Mutating an antibody Fv against a MafI family immunity protein

A tryptophan on a helix, with leucines and acidic residues nearby, distinguished the binding site on the target, a MafI family immunity protein from Pseudomonadota. All structures and binding outcomes described here came from computation rather than experiment.

Target sequence: MDTLTRDEVFEIVGELDDAILLDLIATGATYGELLEACTWLSSDDAMGEILEHPPQGRVAELCDILSRMDWPDERD

Starting Fv, numbered sequentially along each chain: VH: QVQLVQSGAEVKKPGASVKVSCKAFGYGSTSGFIHWVRQAPGQGLEWVGWINPKFRTTNYAQKFQGRVTMTRDTSISTAYMELSRLRSDDTAVYYCARFTYYPPAFAIWGQGTMVTVSS VL: DIQMTQSPSSVSASVGDRVTIACRASESVGDSLNWYQQRPGKAPQLLIYAATSLHSGVPSRFSGSGSGTDFTLTINSLQPEDFATYYCQQLSSPPLTFGGGTKLEIK

The predicted pose of the binder on its target:
Amino acid sequence: MDTLTRDEVFEIVGELDDAILLDLIATGATYGELLEACTWLSSDDAMGEILEHPPQGRVAELCDILSRMDWPDERD
Amino acid sequence: QVQLVQSGAEVKKPGASVKVSCKAFGYGSTSGFIHWVRQAPGQGLEWVGWINPKFRTTNYAQKFQGRVTMTRDTSISTAYMELSRLRSDDTAVYYCARFTYYPPAFAIWGQGTMVTVSS
Amino acid sequence: DIQMTQSPSSVSASVGDRVTIACRASESVGDSLNWYQQRPGKAPQLLIYAATSLHSGVPSRFSGSGSGTDFTLTINSLQPEDFATYYCQQLSSPPLTFGGGTKLEIK
Repeated sequence: MDTLTRDEVFEIVGELDDAILLDLIATGATYGELLEACTWLSSDDAMGEILEHPPQGRVAELCDILSRMDWPDERD
Repeated sequence: QVQLVQSGAEVKKPGASVKVSCKAFGYGSTSGFIHWVRQAPGQGLEWVGWINPKFRTTNYAQKFQGRVTMTRDTSISTAYMELSRLRSDDTAVYYCARFTYYPPAFAIWGQGTMVTVSS
Repeated sequence: DIQMTQSPSSVSASVGDRVTIACRASESVGDSLNWYQQRPGKAPQLLIYAATSLHSGVPSRFSGSGSGTDFTLTINSLQPEDFATYYCQQLSSPPLTFGGGTKLEIK
């Protein structure tokens, strides 16, 4: 199973602090799992899907790590 | 809930460029990755690339590197795909699709934009 | 790039038949495999995500199975509306490639 590379993380999230990058890679997550985590964190459905379908497993771990970042305002 | 509406059909000559728009309507219309997929007449689906609306990062299939540019204008909830140096084998329907959180998949598709490249 | 090979490329079947469609990845994609239905002249529609999970509103006659490299879409009792083209797509590694498609035609 292919796991995340530095280039793949950069393509999805952009430039990261090295500590966060290494933590993401250390999860053993895939590109698809990172895509899912980033989509969850970008979701504005706080009332429905997020509450009924919280992230699990490696996706949840990725979300926790990514939550340490300052996410840019989506309206820039 | 979310609906993606694409710009109309285009007819172009070889060497020209085309810019297709994909406007999102409804709850959550500004969030999520926008992917572009094309389908030549009578052929299968081919992934072109995606744009992350939050970070403005992009990923393009190697086949399109250097010829495709994906952008967005969040103020009007619209994503764009521009393909340059068109050739006849770029003739296809171009779809935008949104990767949703649940299901974690391309659950929402635009109606498609036919781009015809002919002399 | 991960190549996705679908078989058969086309199949003729009758209403009520059971049809299986295979999708093989050139390397493991885990569960990161989706199935789509595309009716003529329409955009693709999601059927199955995460290899086995049925999307909301999709009839229970559709099912997905497999993991790793070998995946199957099964339609247990074909209905007239099921005559369409079916695609798999991997989401494990970019480019997020599709299989070549399987056209399901009425016999």

The first step made F55K at heavy-chain Phe55, which rested against target Val13, Trp71 and Pro72. Per the model, binding moved downward relative to the parent sequence, the best design so far. The variant could not be placed reliably, but a charged lysine probably suited this nonpolar patch poorly.

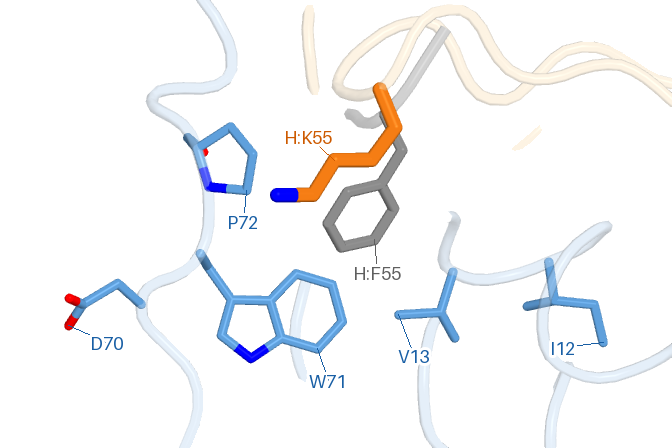
Heavy-chain F55K is overlaid on the parent pose, with the old side chain gray, the new one orange, and target residues including Val13, Trp71 and Pro72 blue. Dashes in these pictures mark polar contacts in a single prediction; only those that persist from model to model count as bonds in the text.

Heavy-chain Y101F removed the hydroxyl from a tyrosine that packed against target Trp40 and His53 and hydrogen-bonded to Trp40 and the His53 backbone. The variant was expected to fall short of the parent sequence. No dependable pose emerged, though the result suggested that a large ring here needed its hydrogen bonds.

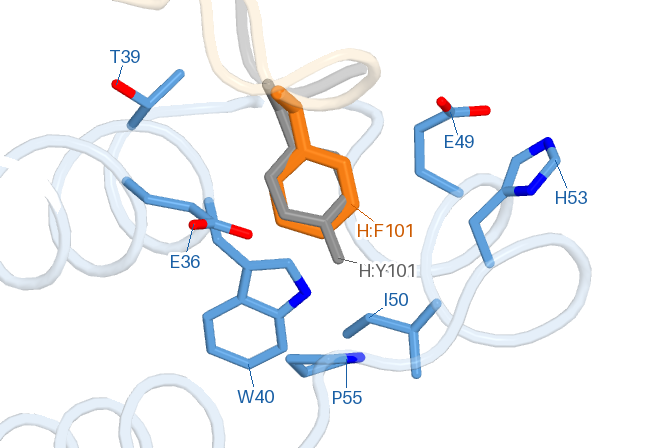
Heavy-chain Y101F is shown with target Trp40 and His53.

The next step paired heavy-chain T57K and Y101S, replacing the same tyrosine and a threonine that hydrogen-bonded to the backbone of target Glu11 and Ile12. In the model, the pair seemed inconsequential for binding, and it was not kept. Lys57 only grazed the target, Ser101 lay against target Trp40, and light-chain Ser92 gained a backbone hydrogen bond to target Tyr31. Heavy-chain Phe33 and Asn52 lost contact with target Ile12, so gains and losses may have cancelled.

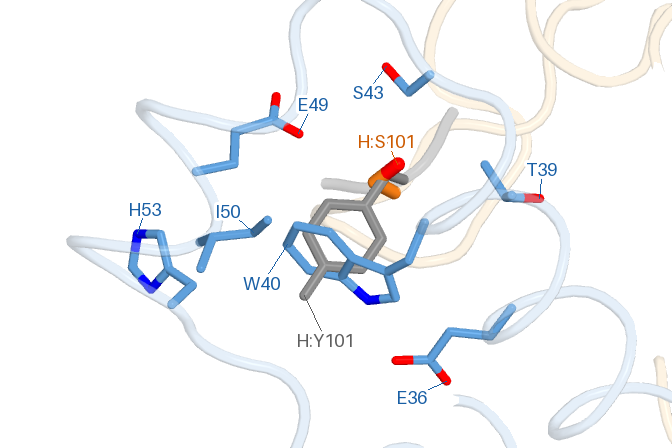
Heavy-chain Y101S is shown with target Thr39, Trp40 and His53.

Light-chain S92N altered a serine that just brushed target Tyr31. The prediction was a probable wash, and the serine stayed. Asn92 skimmed target Asp2, Glu8 and Tyr31, apparently too peripheral to matter.

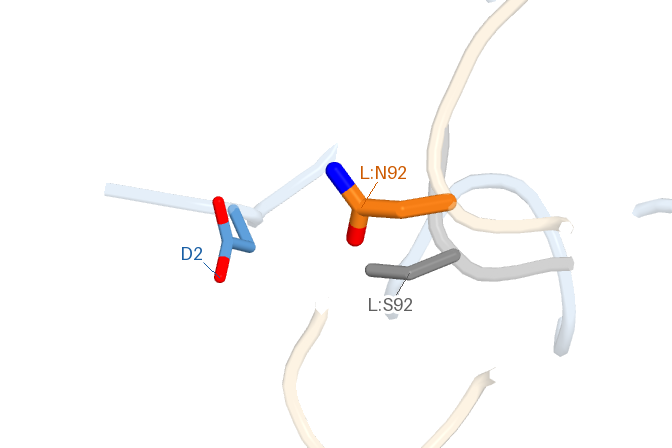
Light-chain S92N is shown with target Asp2.

Heavy-chain Y101P was then combined with light-chain P94S, replacing the tyrosine beside target Trp40 and His53 and a proline lying on target Tyr31. The computed verdict was a gain, and both mutations entered the parent sequence. Pro101 fitted against target Thr39 and Trp40, while Ser94 kept the Tyr31 contact and hydrogen-bonded to target Glu11 and, through its backbone, Glu8. Target Tyr31 also gained hydrogen bonds to heavy-chain Asn59 and light-chain Ser92. Compact packing or the new polar contacts could have helped, but neither mutation was tested alone.

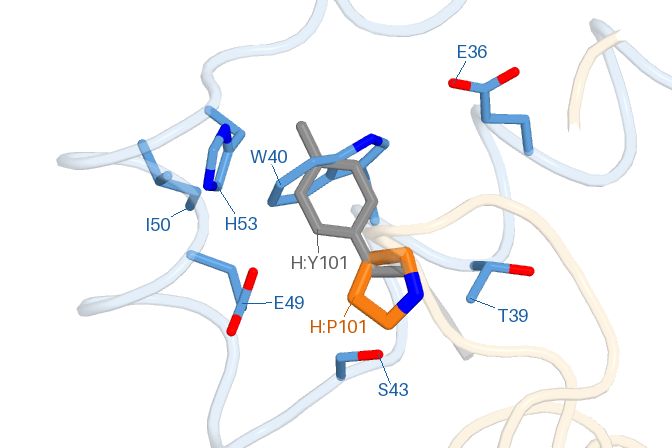
Heavy-chain Y101P is shown with target Thr39, Trp40 and His53.

Heavy-chain K54T replaced a lysine that now lay against target Ser42. Modelled binding moved neither up nor down, and the lysine was retained. Thr54 preserved the contact and added a hydrogen bond to the Ser42 backbone. Such bonds must displace bonds to water, which may explain the lack of benefit.

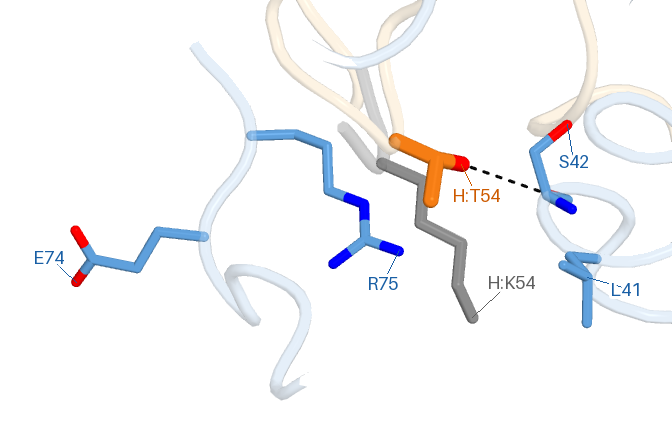
Heavy-chain K54T is shown with target Leu41 and Ser42.

Heavy-chain F99L exchanged a ring that touched target Leu35, Glu36 and Thr39 for a smaller, branched side chain. The variant was expected to surpass the parent sequence by a wide margin, and it became the new parent. Leu99 contacted only target Leu35, but heavy-chain Trp50, Lys54 and Thr57 gained packing against target Leu35, Glu74 and Ile12, respectively. Some contacts were lost, including the hydrogen bond from light-chain Ser94 to target Glu11. Less bulk perhaps allowed the neighboring loop to settle more favorably.

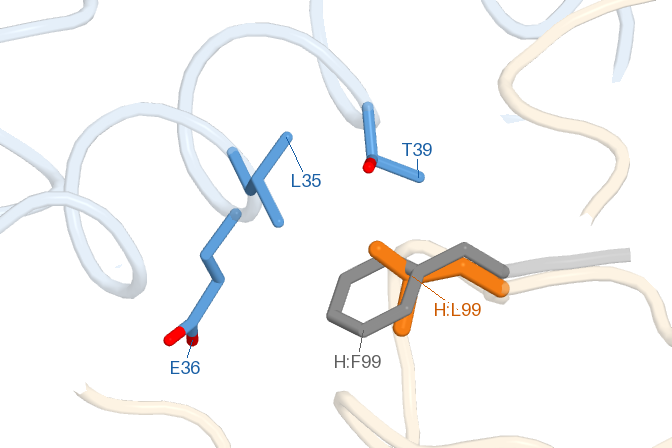
Heavy-chain F99L is shown with target Leu35, Glu36 and Thr39.

Heavy-chain R98S replaced an arginine that formed a salt bridge with target Asp45. In the model, the mutation seemed unfavorable to binding. Ser98 made no lasting contact with the target, which pointed to the missing charge pair as the cause.

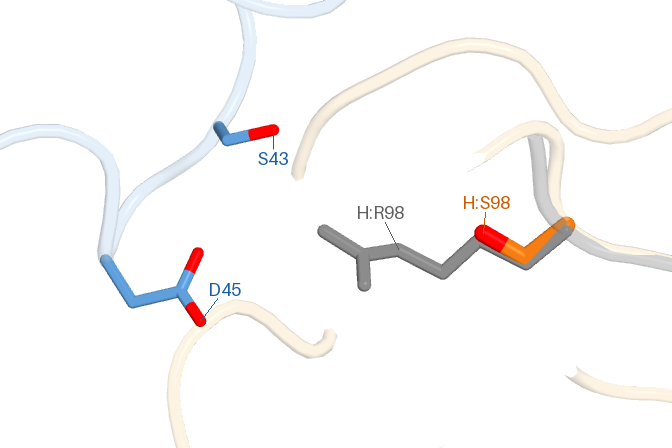
Heavy-chain R98S is shown with target Ser43 and Asp45.

Heavy-chain R98Y put an aromatic ring in place of the same salt-bridging arginine. The prediction was a probable impairment, and a large one. Tyr98 also found no stable partner, and in both variants heavy-chain Phe33 lost contact with target Ile12. Bulk apparently could not substitute for positive charge.

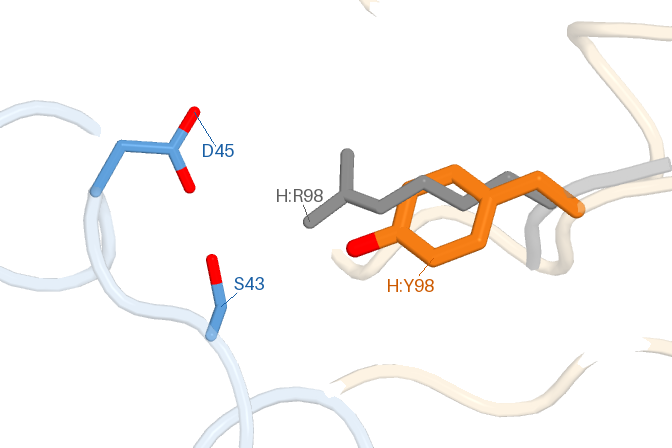
Heavy-chain R98Y is shown with target Ser43 and Asp45.

Heavy-chain Y102L changed a tyrosine that lay across target Trp40, Glu49 and His53. The computed verdict was a loss. Leu102 still met Trp40 and His53 but no longer reached Glu49, suggesting that the longer, flatter tyrosine covered this surface better.

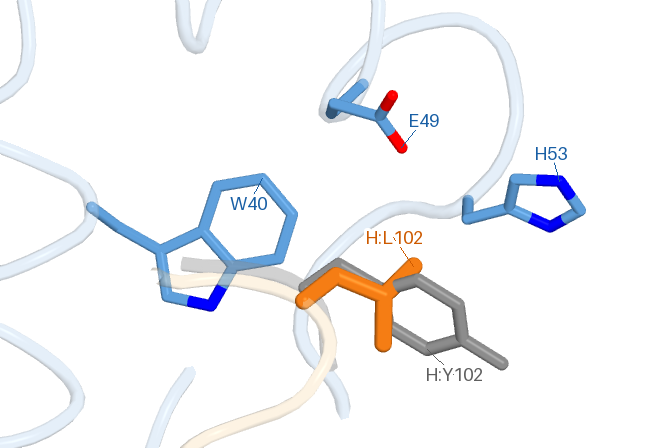
Heavy-chain Y102L is shown with target Trp40, Glu49 and His53.

Heavy-chain Y27K introduced a positive charge where a tyrosine leaned on target Asp45. Per the model, binding declined. Lys27 scarcely reached Asp45 and formed no salt bridge, so ring packing was probably given up for little return.

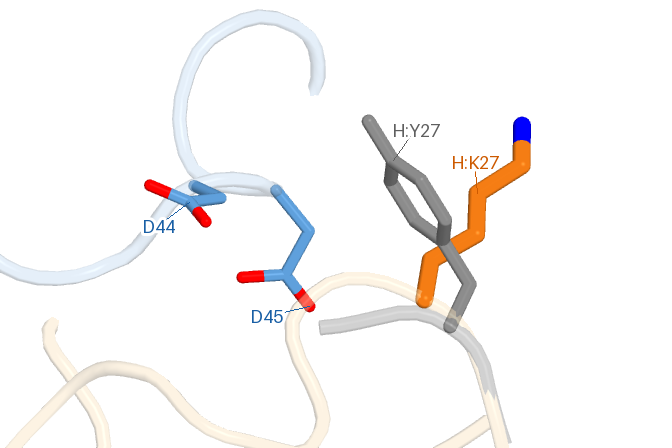
Heavy-chain Y27K is shown with target Asp44 and Asp45.

Heavy-chain P101L replaced the proline that sat among target Thr39, Trp40, Ser43 and Ala46. The variant was expected to fall far short of the parent sequence. Its pose was too uncertain to interpret, but leucine may have crowded the site or relaxed a loop shape that proline had held.

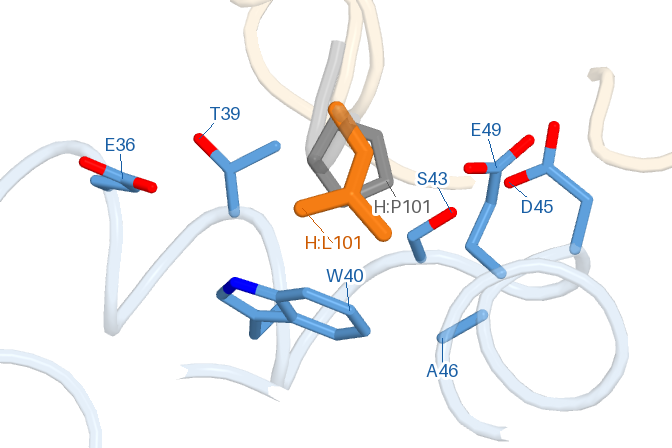
Heavy-chain P101L is shown with target Thr39, Trp40, Ser43 and Ala46.

Heavy-chain T100E altered a threonine in marginal contact with target Thr39. The mutation appeared unfavorable to predicted binding. Glu100 made the same faint contact, so the contacts offered no explanation, although an added negative charge might have been repelled by this acidic target.

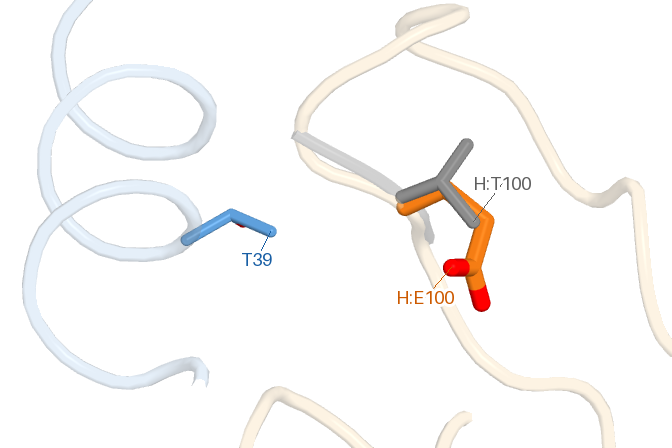
Heavy-chain T100E is shown with target Thr39.

Heavy-chain P104F replaced a proline resting on target Glu36. The prediction was a probable improvement, and the mutation was carried forward. Phe104 spanned target Leu35 and Glu36, and light-chain Leu96 also reached Leu35. Heavy-chain Trp50 lost its own Leu35 contact and a hydrogen bond to target Tyr31, but the new nonpolar packing plausibly outweighed the losses.

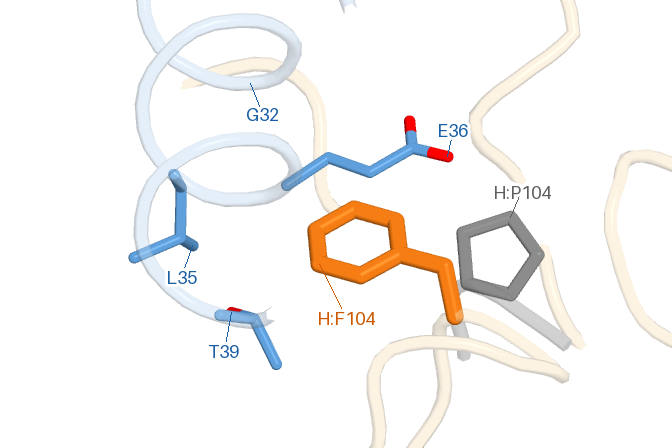
Heavy-chain P104F is shown with target Leu35 and Glu36.

Heavy-chain T100S removed a methyl group from the threonine that grazed target Thr39. The computed verdict was neutral, leaving the parent sequence unchanged. Ser100 touched Thr39 just as lightly, and heavy-chain Tyr102 gained a hydrogen bond to target His53. The methyl group seemed to contribute little.

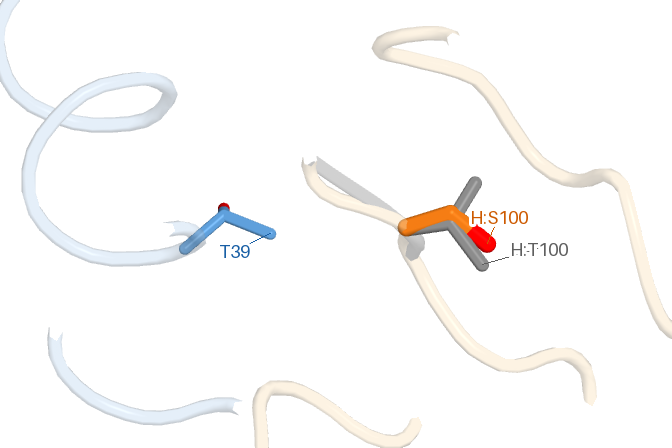
Heavy-chain T100S is shown with target Thr39.

The best design overall carried heavy-chain F99L, Y101P and P104F with light-chain P94S, and it was predicted to bind far better than the starting Fv.

Final sequence: VH: QVQLVQSGAEVKKPGASVKVSCKAFGYGSTSGFIHWVRQAPGQGLEWVGWINPKFRTTNYAQKFQGRVTMTRDTSISTAYMELSRLRSDDTAVYYCARLTPYPFAFAIWGQGTMVTVSS VL: DIQMTQSPSSVSASVGDRVTIACRASESVGDSLNWYQQRPGKAPQLLIYAATSLHSGVPSRFSGSGSGTDFTLTINSLQPEDFATYYCQQLSSSPLTFGGGTKLEIK

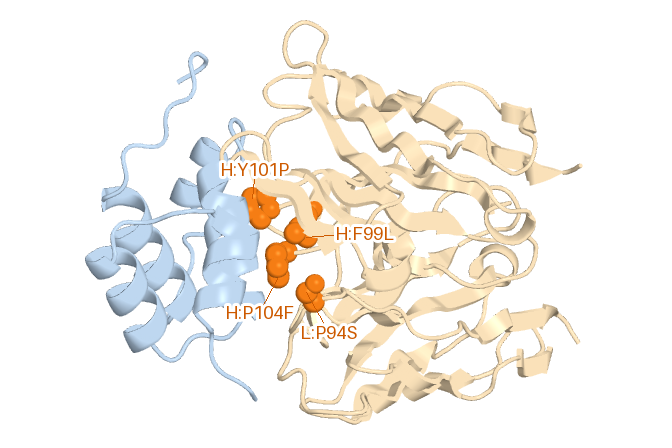
The final complex is shown with the target pale blue, the Fv pale orange and the mutated side chains as orange spheres.

The predictions favored a binder whose third heavy-chain loop fitted the target helix bearing Leu35 and Trp40. Around target Leu35, this meant a medium-sized aliphatic residue at heavy-chain position 99 and an aromatic ring at 104, joined by heavy-chain Phe33 and light-chain Leu96. Beside target Trp40, it meant heavy-chain Tyr102 and a compact Pro101, the latter favored together with light-chain Ser94 on target Tyr31. On the flanks, the model preferred positively charged heavy-chain Arg98 and aromatic Tyr27 at target Asp45, and nonpolar heavy-chain Phe55 against target Val13 and Trp71.

Small, uncharged threonine and serine served about equally at heavy-chain position 100. The heavy-chain choices that the predictions disfavored were lysine at 27 or 55, loss of the arginine at 98, glutamate at 100, a bulky, wholly nonpolar side chain at 101, and leucine in place of the ring at 102.